# Nanobody recognition of a helicase-associated domain

The target was a helicase associated domain-containing protein from Ohtaekwangia sp., and the sequence used may represent a single domain of it.

Target sequence: QLLTKIGLNLSFSFQNVWTEKFQELVTFKKKFGHLQIPTTTTEYRPLHTWAKHQREAYHAGSISKDRYDLLDGIGFNWNPPTGRRKLKK

Starting nanobody (VHH): EVQLVESGGGVVQPGGSLRLSCVASRIPVSLNMMAWYRQTPGNQRDWLATILVNGDTIYADSVKGRFTVSRDNAKNTVYLQMNSLRPEDTALYYCRDLNNGYWGQGTLVTVSS

Co-folded model of the target and the binder:
């Protein structure tokens, strides 16, 4: 198991950053029952940032069908509410 | 070279059950996200179910409660148990290694009376 942590497991599987993060997202949902990832804890900040990037890819039209299907299949929210904090002047 | 070989397809009546198998070579199924897809003529392949490296499973709404993905790491095999089959489940079923993008050749499931 330690050998797979150093990225030398090239003969059995690729290190795949996307699939690793997706597995973290599914684990989060199984543990907490929702996909509202907090920004206030260090543990989940990278996952929150990753989720934001998936939304950006979706809205830009650049997300692959495979990635869309996986995220949508677990109830991923493509349009979280954000507008009122940015617009009040 | 990675090979994924599906089997277990066939003809079954509505309400019936089938278990599909996907035997992998040159990749351990225990170290990869493995998935099942299906395809009907004229359509793109649709995702059905995924088993994660840690053993957790996720399903498309269309099959949730009727299909179960599992694996046997000693046999390097992924399974799709399909229950309560309907005519709309008729399709070519594919196993896929999501980490590396490999596809099997598919196994045909026909649900008809």
């Amino acid at each position: 198991q330690l050998l797979t942590k150093i990225g030398l497991n090239l003969s059995f599987s690729f290190q795949n950053v996307w699939t690793e993060k997706f597995q973290e997202l599914v684990t989060f949902k199984k543990k907490f029952g929702h996909l509202q990832i907090p920004t206030t804890t260090t543990e989940y900040r990278p996952l929150h940032t990753w989720a934001k990037h998936q939304r950006e890819a979706y809205h830009a039209g650049s997300i692959s069908k495979d990635r869309y299907d996986l995220l949508d299949g677990i109830g991923f929210n493509w349009n979280p509410p954000t507008g009122r904090r940015k617009l009040k002047k | 070279e990675v090979q994924l070989v599906e089997s277990g397809g066939g003809v079954v009546q509505p309400g019936g059950s089938l278990r599909l198998s996907c035997v992998a070579s040159r990749i351990p199924v225990s170290l990869n996200m493995m998935a099942w897809y299906r395809q009907t003529p004229g359509n793109q392949r649709d995702w059905l179910a995924t088993i994660l490296v840690n053993g957790d499973t996720i399903y498309a709404d269309s099959v949730k409660g009727r299909f179960t993905v599992s694996r046997d790491n000693a046999k390097n095999t992924v399974y799709l148990q399909m229950n309560s089959l309907r005519p709309e489940d008729t399709a070519l079923y594919y196993c896929r290694d999501l980490n590396n993008g490999y596809w099997g050749q598919g196994t045909l499931v026909t649900v008809s009376s």

The site lay on the target's helices, where nonpolar F22, V26, L70 and I74 were accompanied by polar T19 and Q23 and by charged K30, K65 and D66. All structures and binding outcomes described here were computed, and none was measured. Each design made one replacement in the baseline, meaning the best nanobody up to that point. Residues are numbered sequentially along each chain, not by an antibody scheme.

## Design 1: Y59G

Nanobody Y59, in CDR2, only grazed target G73. Following Y59G, predicted binding was essentially unaltered. Glycine made no steady contact with the target, and the loss of an entire aromatic ring at so little cost suggested a peripheral position. The starting nanobody remained the baseline.

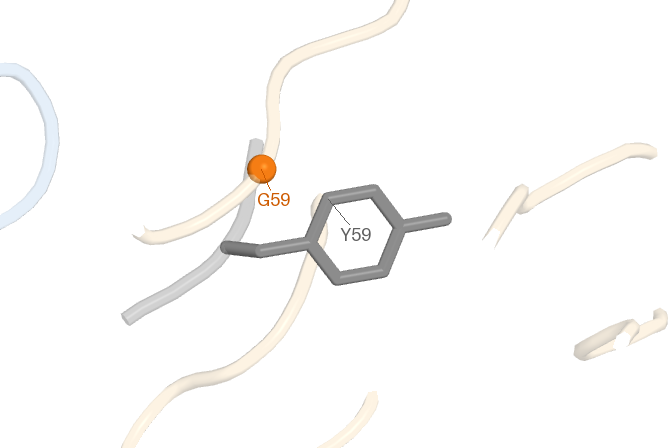
Y59G is shown with the old side chain in gray and the new residue in orange; target residues, blue in these close-ups, are too distant to appear here. Here and below, any dashes link polar atoms that lie close in one sampled model; a bond that most other predictions lack is treated as absent in the text.

## Design 2: I27S

I27, in CDR1, had no steady contact with the target. The predicted affinity of the I27S variant came out ahead of the baseline. Serine made no steady contact either, but CDR3 gained hydrogen bonds, from the L98 backbone to target Q15 and from N99 to target N16. The effect was probably indirect, perhaps through the way the loops settled. I27S was carried forward.

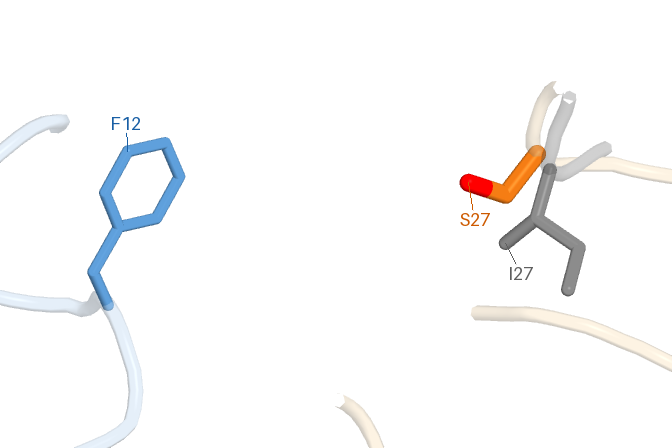
I27S is shown near target F12.

## Design 3: M33R

M33, in CDR1, lay against target T19, F22 and Q23. With M33R in place, the baseline was predicted to be much the better binder. The variant could not be placed on the target with confidence. Arginine is long and flexible like methionine, but its charged tip was probably costly to bury beside F22. Methionine was retained.

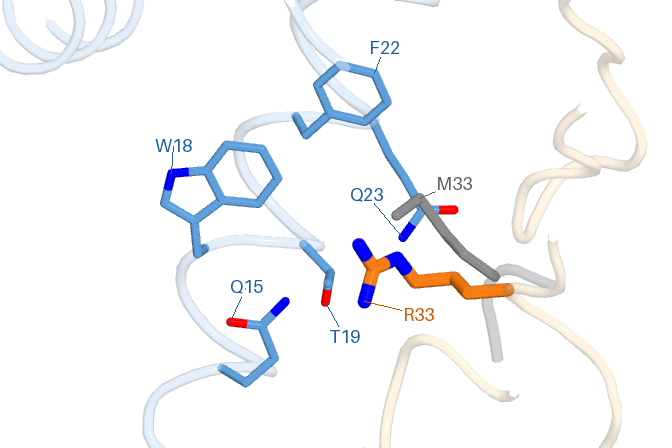
M33R is shown beside target Q15, W18, T19, F22 and Q23, with the variant laid onto the earlier design's pose.

## Design 4: L52V

L52, in CDR2, rested on target Q23 and V26. Following L52V, predicted binding was sharply reduced, and no reliable pose emerged. Valine is shorter than leucine and branches closer to the backbone, so it may have failed to reach the helix. Nonpolar character alone was apparently insufficient, and leucine stayed.

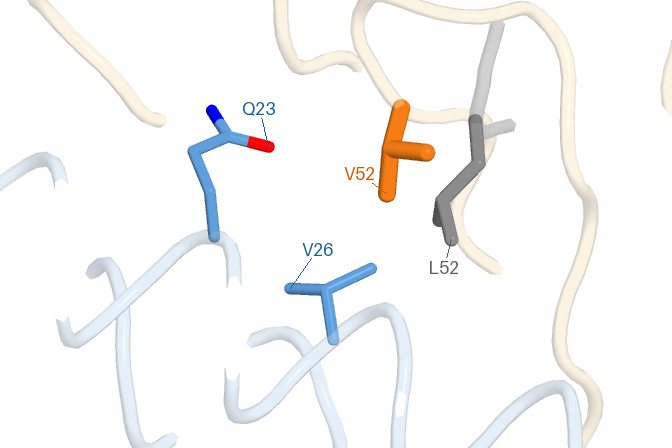
L52V is shown with target Q23 and V26.

## Design 5: V53I

V53, in CDR2, touched target Q23 and formed a backbone hydrogen bond to it. The computed affinity of the V53I variant fell behind that of the baseline. The nanobody adopted a different pose, in which I53 had no steady target contact. Even one extra carbon may have been hard to accommodate where the backbone approached Q23. The replacement was dropped.

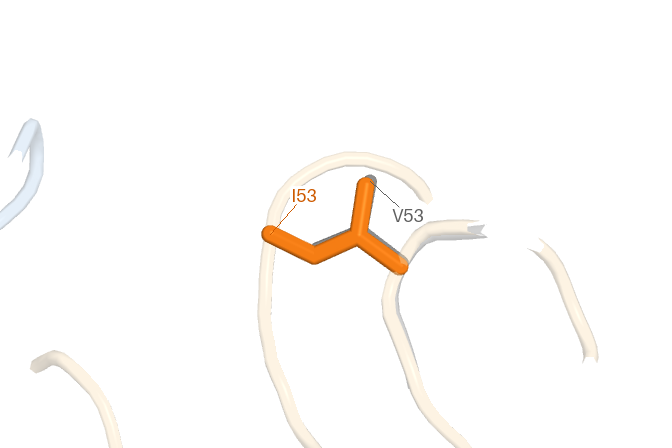
V53I is shown with the old binder laid onto the new pose and no target residue close enough to draw.

## Design 6: N99S

N99, in CDR3, was hydrogen-bonded to target N16 and T19. Carrying N99S, the nanobody was predicted roughly to match the baseline. Serine merely brushed target Q15, N16 and T19, while nanobody D56 gained a salt bridge with target K30. Either the asparagine's hydrogen bonds were worth little, or the new ion pair offset their loss. The baseline was unchanged.

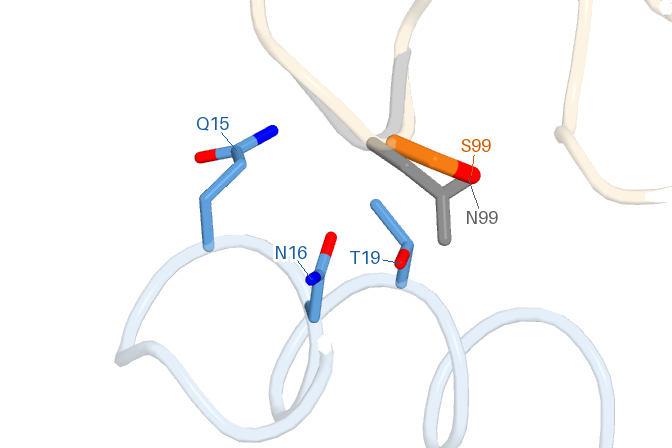
N99S is shown with target Q15, N16 and T19.

## Design 7: M33L

This design returned to M33 and its contacts with target T19, F22 and Q23. Following M33L, modelled binding was reduced. Leucine kept only a glancing contact with T19, and nanobody N99 lost its hydrogen bond to target N16. The branched side chain probably could not follow the surface as the slender methionine did. M33 was kept.

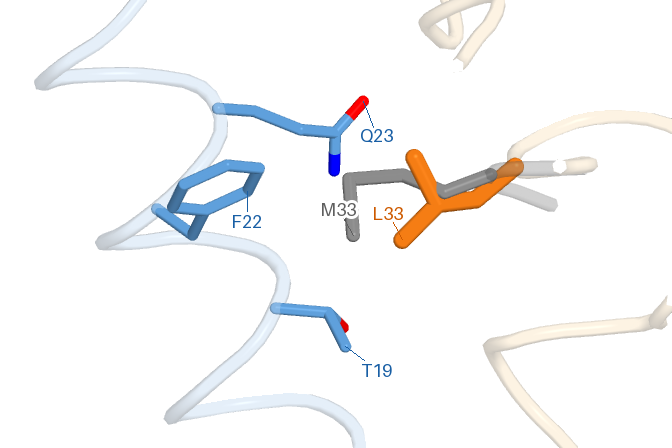
M33L is shown with target T19, F22 and Q23.

## Design 8: I58E

I58, in CDR2, sat against a nonpolar patch formed by target F22, V26 and I74. The predicted affinity of the I58E variant came out far behind the baseline, and its position on the target was uncertain. A carboxylate pressed against this patch would give up its water with little in return, which probably accounted for the loss. It was not adopted.

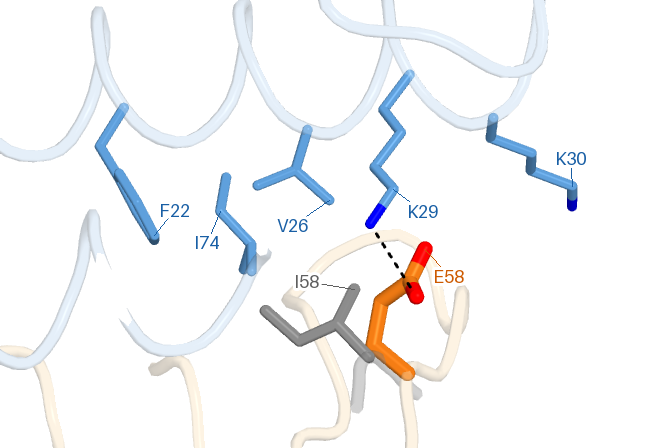
I58E is shown with target F22, V26, K29, K30 and I74.

## Design 9: I58W

The same isoleucine, packed against target F22, V26 and I74, was next replaced by tryptophan. With I58W, the baseline was expected to remain the better binder. W58 contacted V26, G73 and I74, and the pose shifted. Nanobody Y37 now touched target D66, D46 formed a salt bridge with K65, and N99 hydrogen-bonded to Q23. However, nanobody M33 left target T19, L52 left Q23, and L98 lost its backbone bond to Q15. The large ring seemed to displace the binder, and the new contacts did not compensate. I58 stayed.

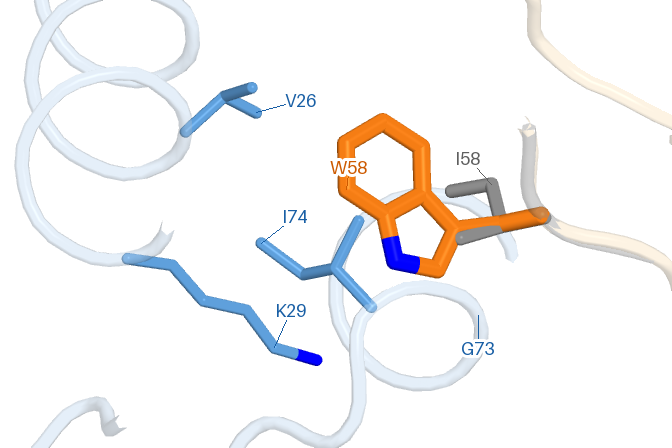
I58W is shown with target V26, K29, G73 and I74, with the old binder laid onto the new pose.

## Design 10: L98R

L98, in CDR3, lay against target L70 and made a backbone hydrogen bond to Q15. Following L98R, predicted binding dropped steeply, and no dependable pose was found. Although target D66 offered a possible partner, it was already paired with nanobody R96. A further positive charge, close to target R67 and nonpolar L70, was probably unwelcome. The baseline stood.

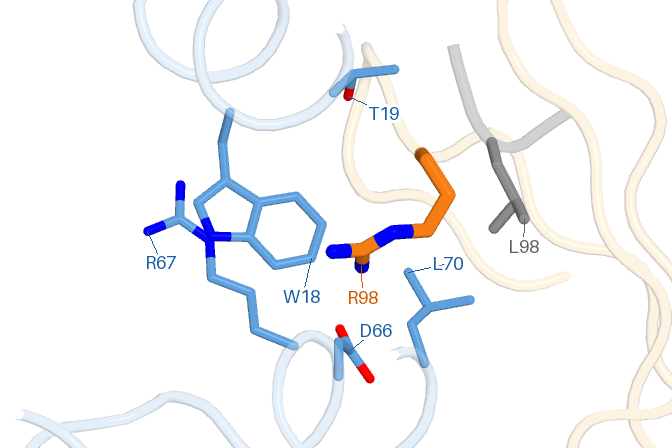
L98R is shown with target W18, T19, D66, R67 and L70.

## Design 11: L98F

L98, with its contact to target L70 and backbone bond to Q15, was then replaced by phenylalanine. The predicted affinity of the L98F variant came out far ahead of the baseline. F98 preserved the hydrogen bond and packed against target Q15, W18, T19, D66, R67 and L70. Its flat, uncharged ring appeared to fill a space between the helices that leucine had only partly occupied. L98F joined I27S in the baseline.

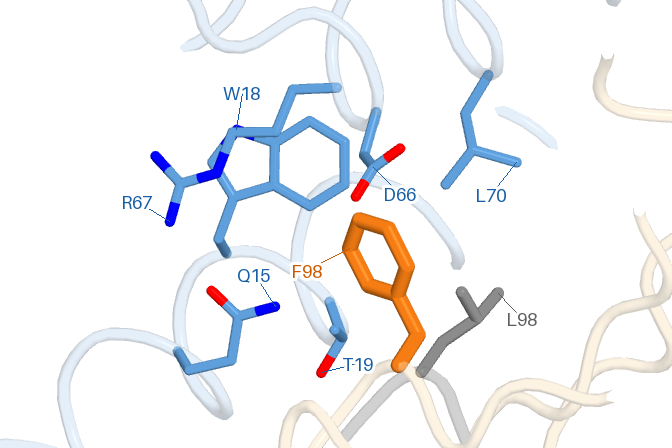
L98F is shown with target Q15, W18, T19, D66, R67 and L70.

## Design 12: I58V

In the new baseline, I58 still contacted target F22, V26 and I74. With I58V, the nanobody was predicted to bind about as well as before. Valine kept V26 and I74, while nanobody L52 took up contact with F22. At target Q23, packing by M33 and V53 gave way to packing and a backbone hydrogen bond from N54. A slightly smaller aliphatic residue was apparently tolerated, but it offered no clear gain and was not carried forward.

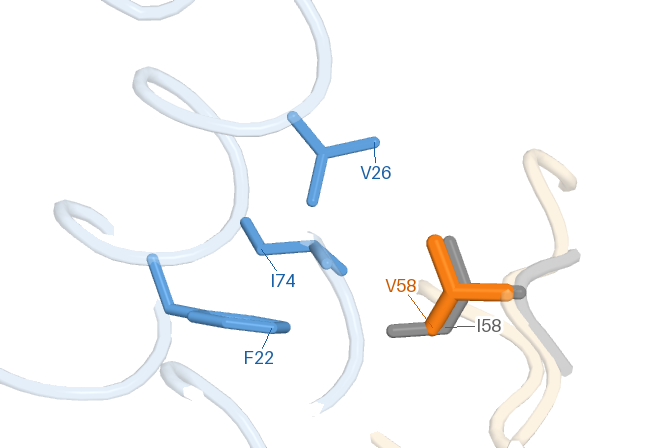
I58V is shown with target F22, V26 and I74.

## Design 13: D56K

D56, in CDR2, lay against target K30. Following D56K, computed binding was weakened. The lysine still touched K30, so the contact persisted but now joined like charges. Repulsion was the likely cause, and aspartate was retained.

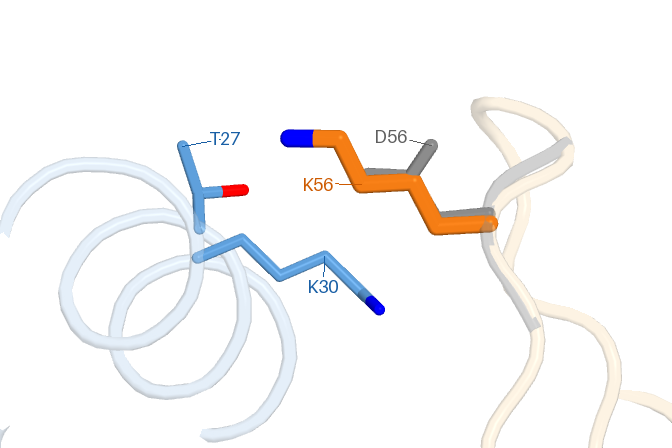
D56K is shown with target T27 and K30.

## Design 14: I58W

Tryptophan again replaced I58 on the target patch of F22, V26 and I74, this time with F98 present. The variant's predicted affinity came out far behind the baseline. W58 again touched V26, G73 and I74. Nanobody Y37 gained a hydrogen bond to target D66 and D56 a salt bridge with K30, while M33 lost Q23. These changes did not explain the size of the loss, though excess bulk remained a plausible cause. The replacement was discarded.

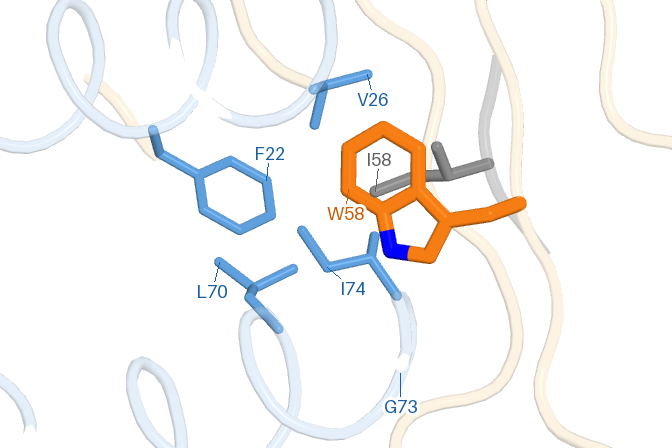
I58W is shown with target F22, V26, L70, G73 and I74.

## Design 15: M33L

M33L was also repeated alongside F98, where methionine still touched target T19, F22 and Q23. The baseline was predicted to bind better than this variant. Leucine reached T19 and Q23 but not F22, and nanobody F98 lost its packing against target Q15. Nanobody D56 gained a salt bridge with target K30, and R96 packed against D66, without making up the difference. In both backgrounds leucine missed F22, which suggested that methionine's reach mattered. M33 remained.

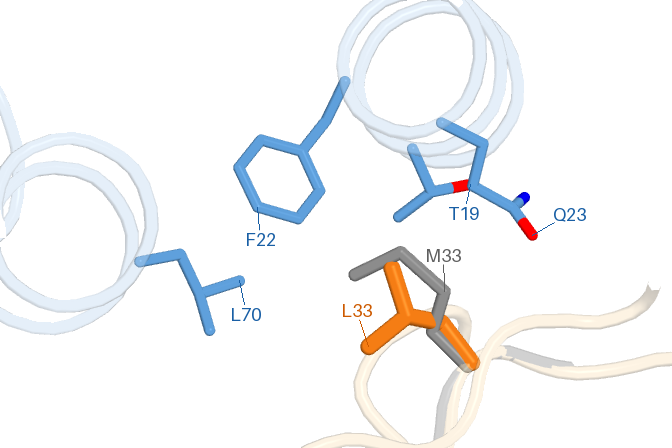
M33L is shown with target T19, F22, Q23 and L70.

## Design 16: N99L

N99 formed hydrogen bonds to target N16 and T19 and also packed against T19. Following N99L, predicted binding was reduced. Leucine touched Q15 and N16, but its side chain could not form hydrogen bonds. Since serine had been tolerated earlier, this polar edge of the site seemed to prefer a compact polar residue without strictly requiring asparagine. N99 was kept.

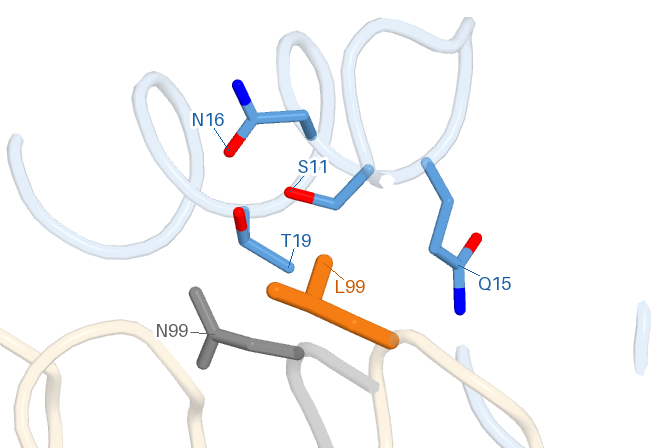
N99L is shown with target S11, Q15, N16 and T19.

## Design 17: N32V

N32, next to M33 in CDR1, had no steady target contact. The modelled affinity of the N32V variant came out ahead of the baseline. Valine made no steady contact either. Nanobody N54 gained packing and a backbone hydrogen bond at target Q23, while M33 and V53 ceased to pack there. The same exchange had accompanied I58V without benefit, so the contacts did not explain the gain; valine may have influenced loop shape. N32V was carried forward.

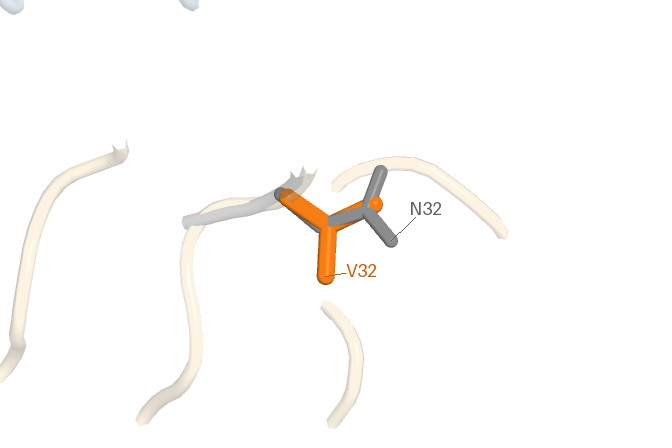
N32V is shown with no target residue close enough to draw.

## The resulting nanobody

The best design combined I27S, N32V and L98F. It was predicted to bind far better than the starting nanobody, and its interface was modelled with confidence.

Final sequence: EVQLVESGGGVVQPGGSLRLSCVASRSPVSLVMMAWYRQTPGNQRDWLATILVNGDTIYADSVKGRFTVSRDNAKNTVYLQMNSLRPEDTALYYCRDFNNGYWGQGTLVTVSS

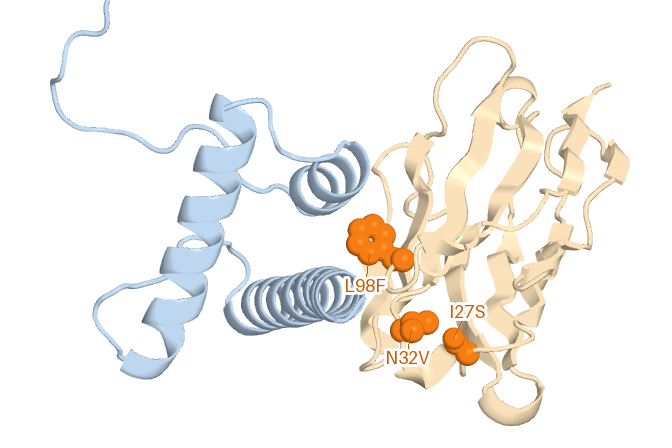
The final complex is shown with the target in pale blue, the nanobody in pale orange and the side chains that differ from the start as orange spheres.

## What the target favored

The predictions favored a nonpolar core with side chains sized for each position. Nanobody position 98 did best with phenylalanine, lying among target Q15, W18, T19, D66 and L70. Position 33 favored methionine against T19 and F22, and position 52 favored leucine against Q23 and V26. Position 58 suited isoleucine or valine on the patch around V26 and I74.

Around this core, the predictions favored aspartate over lysine at 56, facing target K30, a compact polar residue at 99, near N16 and T19, and valine over isoleucine at 53, beside Q23. Nanobody R96 paired with target D66, Q44 and R45 met K65, and W47 covered D69, L70 and G73, although none of these was varied. Serine at 27 and valine at 32 helped predicted binding without steady target contact, so residues outside the interface also deserved attention.

The predictions weighed most heavily against arginine at 33 or 98, glutamate or tryptophan at 58, and shortening L52 to valine. They also disfavored leucine at 33 or 99. Added bulk was favored where the target appeared to have room for it, as at 98, and extra hydrogen bonds or salt bridges elsewhere did not rescue a poorly fitting core.